PA14_05290 is a protein of the UPF0301 family from Pseudomonas aeruginosa. The site considered here spans several strands and their neighboring loops and helices, and it offers a mix of hydrophobic side chains, charged groups and exposed backbone.

The target sequence: MKQSSPTYLKHHFLIAMPHMADPNFAQTVTYLVEHNEQGAMGLVINRPSGLNLAEVLEQLKPDALPPARCQHIDIYNGGPVQTDRGFVLHPSGLSYQSTLELGELAMSTSQDVLFAIAAGTGPEKSLISLGYAGWEAGQLEAELSDNAWLTCPADPAILFDLPAEERLSAAAARLGVNLSLLTAQAGHA

The starting design, a helical minibinder of 82 residues: MSKLEEGWSGLSWRELFERQAKKVIEMLKKGAPIEDIEEALDRLRSILVPAVNLEGEEELREIYEKIKNEVKKEVEERERRQ

Predicted structure:
């Protein structure tokens, strides 16, 4: 019988293994906001959506012209669930109308954080997402047992300081893993 | 309120659940298209997960199941009428 004392991975990255076939998660890094006996919630951190903050602000406030800098602030696809739901990950210690503290990080979900970012008075580092990933009770544990994911503690530097396309390899490197070598080493011991 | 405005509302997951549950119930009462009711129910389930997982709102599962059963009954009844 498999031991039933699961390790919960709140505040970890999920790193998709090369054989991950689900297009929602292939080649992704996901930050786990919560993981407990009731399930998990996460945000994919390496998939820019093609939208920018100016476009989101134009929809929220159509009678205002967003600052030009907002055109250079990417909006990420955080996952396939409710792609109209928004989240801002940022360093802890800043509080907005609906801020959830996550240790070294915080997650905010109200418009005030977006307006603060636009005005230059918000968090200096942020990741703005639409949509999220959800797992029901036991689901993530089963996927981990099937070797769908590598895991490591979340690193804010990877999340905030690297371009999106570098984040997957950087997270894997924290484990001493080169993902391209895993696929190239088929048949290697 | 548009979906994007709701998505940045800052409401708790419990509050979002309550609003979506009310929407599903109103759609049932007004005889909305089945496809729209089922989509609204799926959105309700999606809110339930973080409401329980992040906010500990376990009692919302029972409310969700009651609403799910009412939708199921309505779908079956409309199929019999066709």
């Amino acid at each position: 019988m498999k031991q039933s004392s699961p390790t919960y991975l709140k505040h970890h990255f999920l790193i998709a293994m090369p054989h991950m076939a689900d297009p929602n998660f292939a080649q992704t890094v996901t930050y786990l906001v919560e993981h407990n006996e009731q399930g998990a919630m996460g945000l994919v951190i390496n998939r820019p959506s093609g939208l920018n903050l100016a476009e989101v602000l134009e929809q929220l406030k159509p009678d205002a012209l967003p600052p030009a800098r907002c055109q250079h602030i990417d909006i990420y696809n955080g996952g396939p669930v409710q792609t109209d739901r928004g989240f801002v990950l940022h360093p802890s210690g800043l509080s907005y109308q609906s801020t959830l503290e996550l240790g070294e990080l915080a997650m905010s979900t109200s418009q005030d954080v977006l307006f603060a970012i636009a005005a230059g008075t918000g968090p200096e580092k942020s990741l703005i997402s639409l949509g999220y990933a959800g797992w029901e009770a036991g689901q993530l544990e089963a996927e981990l047992s099937d070797n769908a994911w590598l895991t490591c503690p979340a690193d804010p530097a990877i999340l905030f300081d690297l371009p999106a396309e570098e984040r997957l390899s950087a997270a894997a490197a924290r484990l001493g893993v080169n993902l391209s070598l895993l696929t190239a080493q088929a048949g290697h011991a | 309120m548009s979906k994007l405005e709701e998505g940045w509302s800052g409401l708790s997951w419990r509050e979002l659940f309550e609003r979506q549950a009310k929407k599903v119930i109103e759609m049932l009462k007004k005889g909305a298209p089945i496809e729209d009711i089922e989509e609204a129910l799926d959105r309700l389930r999606s809110i339930l997960v973080p409401a329980v997982n992040l906010e500990g709102e376990e009692e919302l599962r029972e409310i969700y199941e009651k609403i799910k059963n009412e939708v199921k009954k309505e779908v079956e009844e409309r199929e019999r009428r066709q």

Nothing here was measured in a lab; every structure and binding outcome is a computational prediction.

In the starting model, the binder's first helix set W8 among target residues G86, F87, V88, T109, L114, I128 and L130. Binder G7, W8 and G10 made backbone-to-backbone hydrogen bonds with target G86, Q111 and T109, respectively. W13, on the binder's second helix, lay against target R85, F87 and Y132. The third helix formed salt bridges from binder R43 and R45 to target D84 and E136, then ran on toward the target segment between E34 and M41. A script made each mutant from the working design, meaning the best design up to that point.

The first mutant combined W8F, W13L and N53S, and it ranked far worse than the start. All three changes shrank interface side chains. Binder W8 had filled the hydrophobic pocket, W13 had covered target F87 and Y132, and N53, on the third helix, had rested against target E34, G39 and A40. The mutant could not be placed reliably on the target, so its new contacts are unknown. Trimming three anchors together may have removed too much buried surface, but no single change can be blamed.

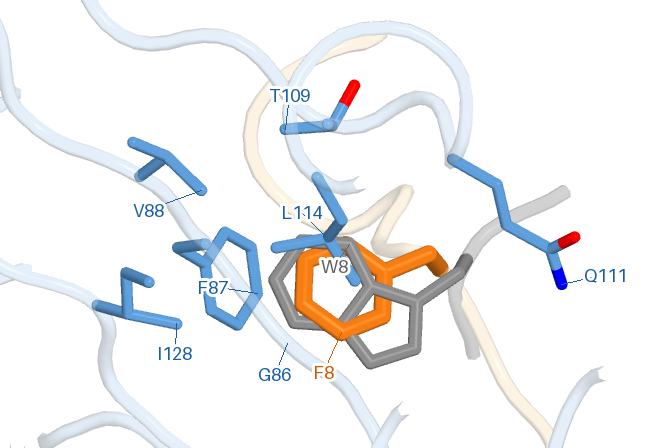
W8F, with the old side chain in gray, the new one in orange and target residues, including F87, V88, L114 and I128, in blue. These views use one predicted model apiece and draw its polar contacts as dashes; some don't hold up in repeat predictions, and the text doesn't count them.

With W8S, N53K and E58Q, predicted affinity decreased sharply. Serine offers a hydrophobic pocket almost nothing in place of tryptophan, and lysine put a long, charged side chain where a compact asparagine had been. Binder E58, on the fourth helix, had only grazed target Q38. Again no trustworthy arrangement emerged. An emptied pocket is a plausible cause, though the other changes may have contributed.

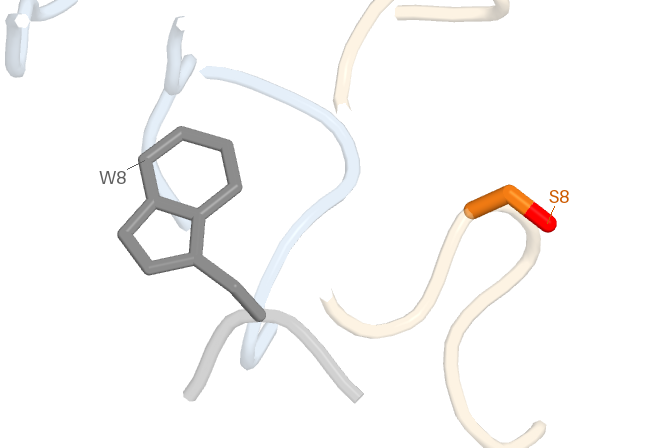
W8S, with the old binder laid onto the new pose and no target residue near enough to draw.

G7D and R43Y gave a mutant that was less likely to bind, by the model. Binder G7 had paired its backbone with target G86, while R43 had made a hydrogen bond with target Q82 as well as its salt bridge to D84. Tyrosine cannot supply that positive charge, and the new aspartate added a negative one in the same neighborhood. With no dependable structure for the mutant, this electrostatic explanation remains a guess. The start remained the working design.

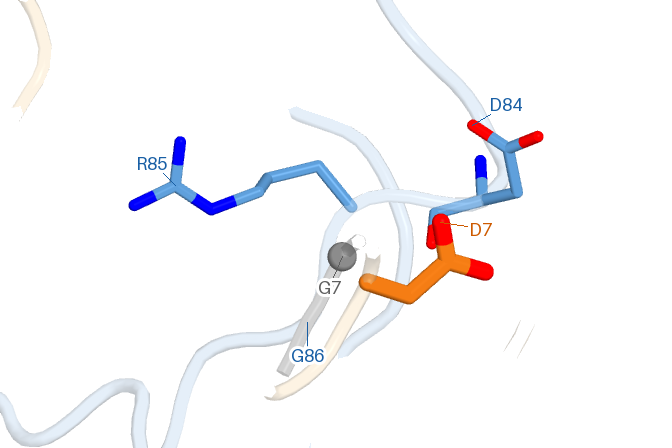
G7D beside target D84, R85 and G86.

Pairing W8F with L16E increased predicted affinity. The smaller ring gave up target F87, V88 and T109, but it still reached L114, I128 and L130 and kept the backbone bond to Q111. On the second helix, binder L16 had hardly reached target R85, whereas the glutamate settled against it. Opposite charges may have helped, although no salt bridge was modelled. Both changes were carried forward. Phenylalanine was evidently acceptable in the pocket, which suggests that the first mutant suffered from its other changes or from the combination.

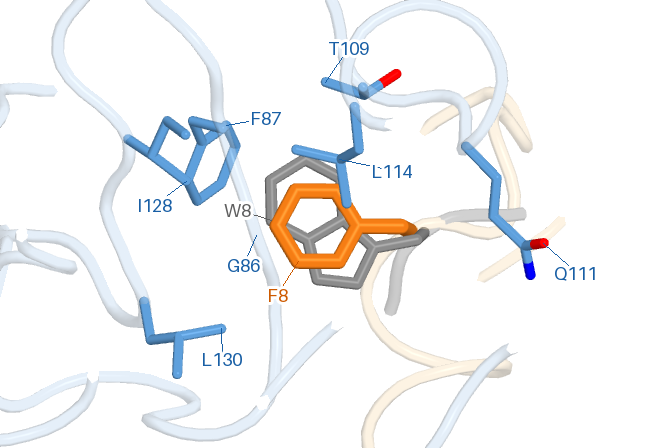
W8F among target G86, Q111, L114, I128 and L130.

The next mutant, F8W with N53I, was superior by the score. The restored tryptophan regained target F87, V88 and T109. At binder position 53, isoleucine lost the asparagine's hydrogen bond to the backbone of target G39, but it kept a backbone bond with N36, stayed against Q38, G39 and A40, and added E34. This patch appeared to accept a nonpolar side chain readily, though either change could have produced the gain. Both entered the working design.

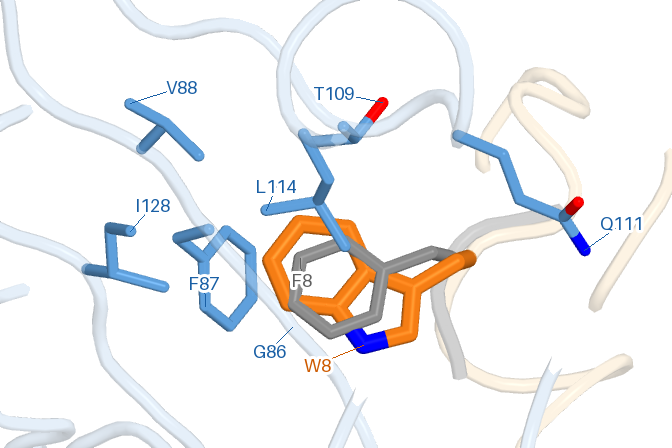
F8W surrounded by target F87, V88, T109, Q111 and L114.

K3H together with G7D ranked slightly worse. On the first helix, binder K3 had just brushed target D84, and histidine made no lasting contact. The aspartate kept the backbone bond to target G86 and added contacts with T83, R85 and L130. Meanwhile, binder W13, E16 and R43 lost touch with target M41, R85 and Q82, respectively. Making room for a side chain at position 7 may have disturbed other parts of the interface, and neither change was kept.

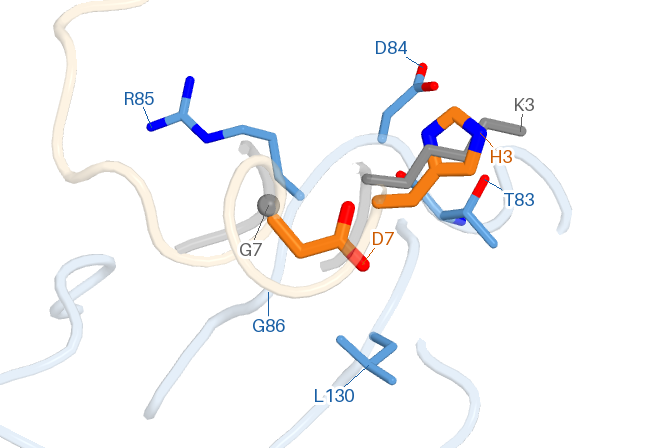
G7D and K3H with target T83, D84, R85, G86 and L130.

R43Q and V49W, both on the third helix, caused a large decrease in predicted affinity. Glutamine made a hydrogen bond to target Q82 but forfeited the salt bridge with D84. Binder V49 had only skimmed the surface, while tryptophan lay across target G134, W135 and E136 and bonded to the W135 backbone. Binder W13 also came away from target M41 and Y132. The lost charge pair, the bulky ring or both could have been responsible. Despite its new contacts, the mutant was dropped.

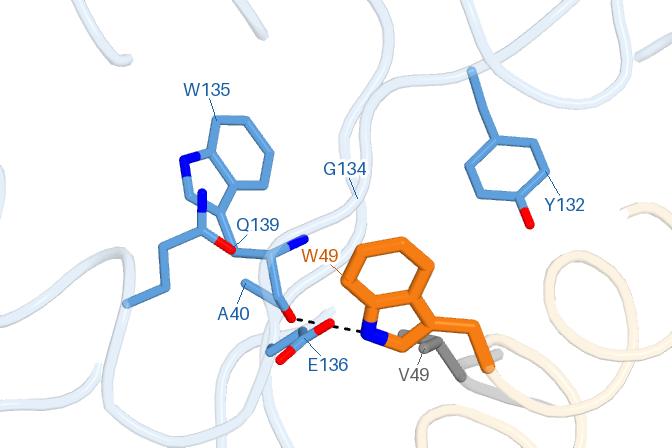
V49W near target Y132, G134, W135 and E136.

A mutant carrying W8F, V49L and E70A was more likely to bind, by the model. Phenylalanine again touched less of the pocket, while holding on to target L114, L130 and the Q111 backbone. Leucine turned the marginal contacts of binder position 49 into a steady one with target G134, so a moderate increase in size may suit that spot. Position 70, on the binder's fourth helix, had no stable target contact before or after. Binder W13 lost target M41 and Y132 here too, making that loss alone a poor explanation for the previous result. All three changes were adopted.

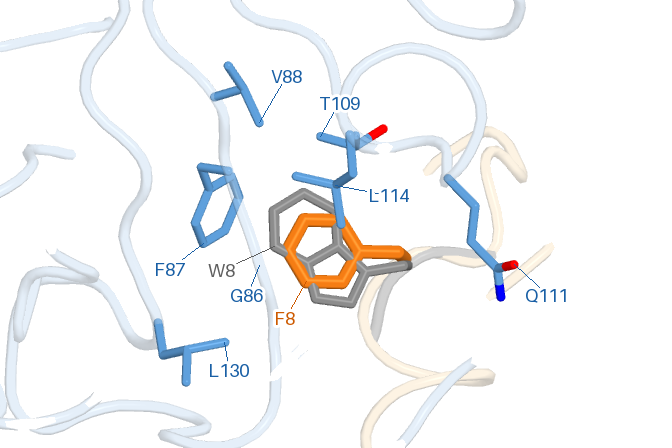
W8F with target G86, F87, T109, Q111, L114 and L130.

S9Q and G10L, in the loop after the first helix, left predicted affinity about the same. Binder S9 had been at the fringe of target T109, and glutamine leaned on Q111. Leucine preserved the glycine's backbone bonds with target S98 and T109 while adding packing against R85 and T109. Elsewhere, the salt bridge from binder R45 to target E136 disappeared, as did a hydrogen bond from binder E58 to target Q38. Gains and losses may have cancelled, and the working design stayed as it was.

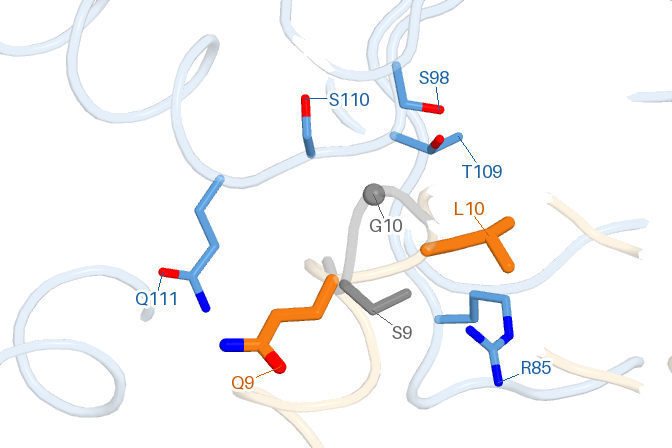
G10L and S9Q alongside target R85, S98, T109 and Q111.

Three changes on the third helix, R45K, P50I and I53L, together ranked better. Lysine maintained the salt bridge to target E136. Isoleucine met the same target residues as proline had, M41 and Y132, but it offers more hydrophobic surface and has the backbone NH that proline lacks for helical hydrogen bonding. Leucine at binder position 53 lost the backbone bond with target N36 and extended its packing to M41.

Nearby, binder W13 recovered target Y132 and binder R43 recovered target Q82, while binder S46 lost its contacts with both. A better nonpolar fit around target M41 is a reasonable reading, although the changes were not tested separately. All three joined the working design.

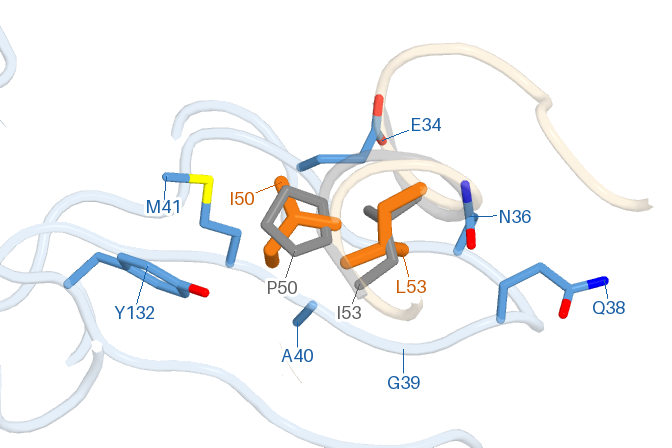
I53L and P50I against target E34, Q38, A40, M41 and Y132.

S9E with V71L was about level by the score. Like the serine before it, glutamate stayed at the edge of the interface, only brushing target T109 and S110. Binder position 71, on the fourth helix, made no persistent target contact with either side chain. Neither change was retained.

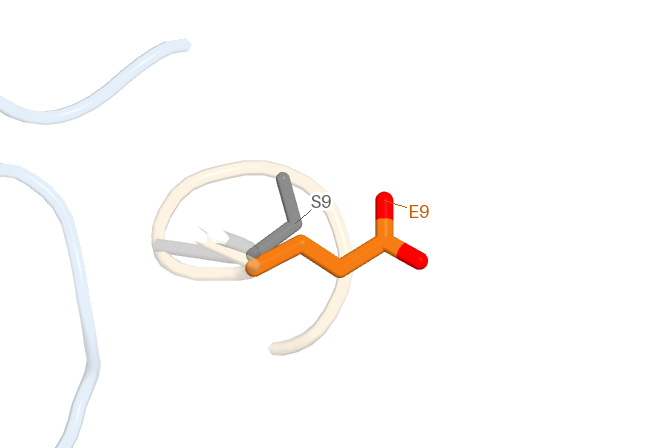
S9E, with no target residue close enough to be shown.

Predicted affinity decreased with E5R and E16V. On the first helix, arginine kept the glutamate's contact with target L60 and added a hydrogen bond to its backbone. Valine still touched target R85 but offered it no complementary charge. In addition, binder W13 lost target R85 and Y132, and binder L4 lost target V56. A looser fit along the second helix may have outweighed the new bond, and the mutant was set aside.

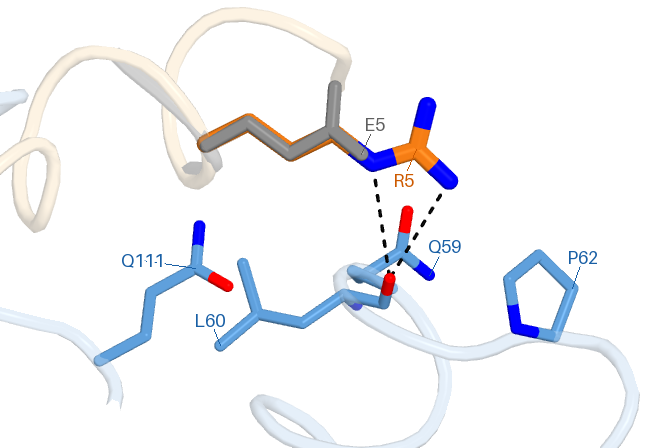
E5R near target Q59, L60, P62 and Q111.

E5I and I47S made no appreciable difference to the ranking. Isoleucine at binder position 5 stayed on target L60 and gained a backbone hydrogen bond with Q111. On the third helix, serine replaced the packing of binder I47 against target Q82 with a hydrogen bond. Both positions may tolerate different chemistries, or their effects may have offset each other. The working design was unchanged.

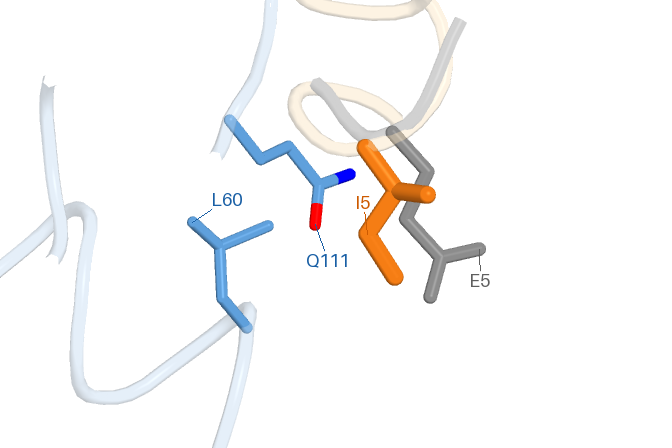
E5I with target L60 and Q111.

The L4Y and G7N mutant was about as likely to bind as the working design, by the model. Binder L4 had touched target V56, Q59 and L130; tyrosine kept the first two and exchanged L130 for target L51 and L60. Asparagine preserved the backbone bond to target G86, touched L130 and bonded to the D84 backbone. However, binder E5 and E16 lost target L60 and R85. The extra contacts along the first helix brought no net benefit, and the changes were not kept.

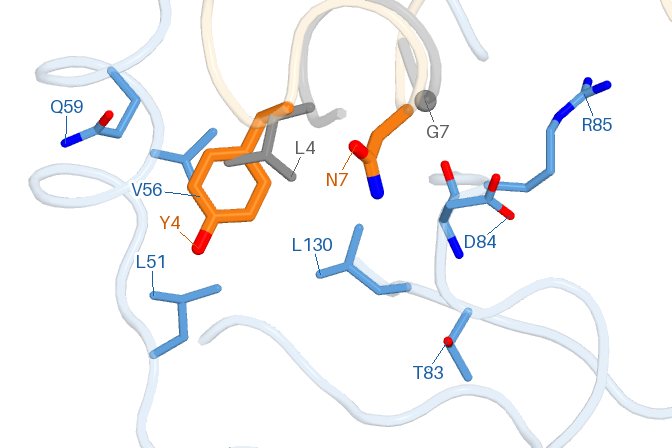
L4Y and G7N among target L51, V56, Q59, D84 and L130.

S9E returned alongside E35D, and this mutant ranked slightly better. The glutamate made only glancing contacts with target Q97, T109 and S110, and binder position 35, on the third helix, had no steady contact in either form. Binder E16 lost its contact with target R85. The contacts do not explain this small gain, and S9E had brought none when paired with V71L. Both changes were kept.

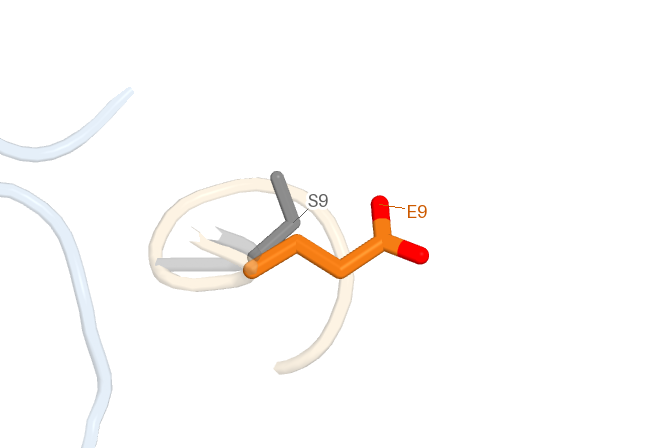
S9E in the binder loop, with no target residue within drawing distance.

That mutant was the best design overall. It ranked far better than the start, had a confidently predicted interface, and carried W8F, S9E, L16E, E35D, R45K, V49L, P50I, N53L and E70A.

The final sequence: MSKLEEGFEGLSWREEFERQAKKVIEMLKKGAPIDDIEEALDRLKSILLIAVLLEGEEELREIYEKIKNAVKKEVEERERRQ

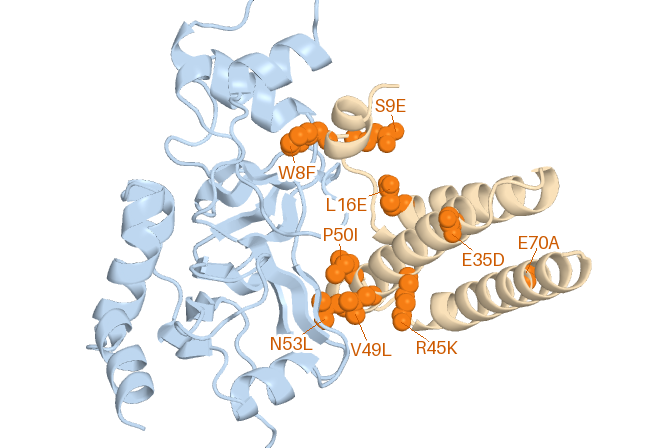
The whole final complex, with the target in pale blue, the binder in pale orange and the side chains that differ from the start as orange spheres.

For this target, the predictions favor an aromatic residue at binder position 8, seated against target L114, I128 and L130. Both phenylalanine and tryptophan appeared in improved designs. Around that anchor, the backbone at binder positions 7, 8 and 10 should pair with target G86, Q111 and T109. Glycine was sufficient at 7 and 10, and no mutant replacing either ranked better. On the second helix, the favored designs kept W13 beside target R85, F87 and Y132, with glutamate at binder position 16, although its contact with R85 came and went.

Along the third helix, the predictions favor medium-sized hydrophobic side chains: leucine at 49 against target G134, isoleucine at 50 against target M41 and Y132, and leucine at 53 against target E34 and Q38 through M41. They also favor positive charges facing target D84 and E136, supplied by arginine at binder position 43 and lysine or arginine at 45.

Because the changes came in groups, the warnings are tentative. The predictions argue against a small polar residue at binder position 8, shrinking several anchors at once, aspartate at 7, losing the charge at 43, and a ring as bulky as tryptophan at 49.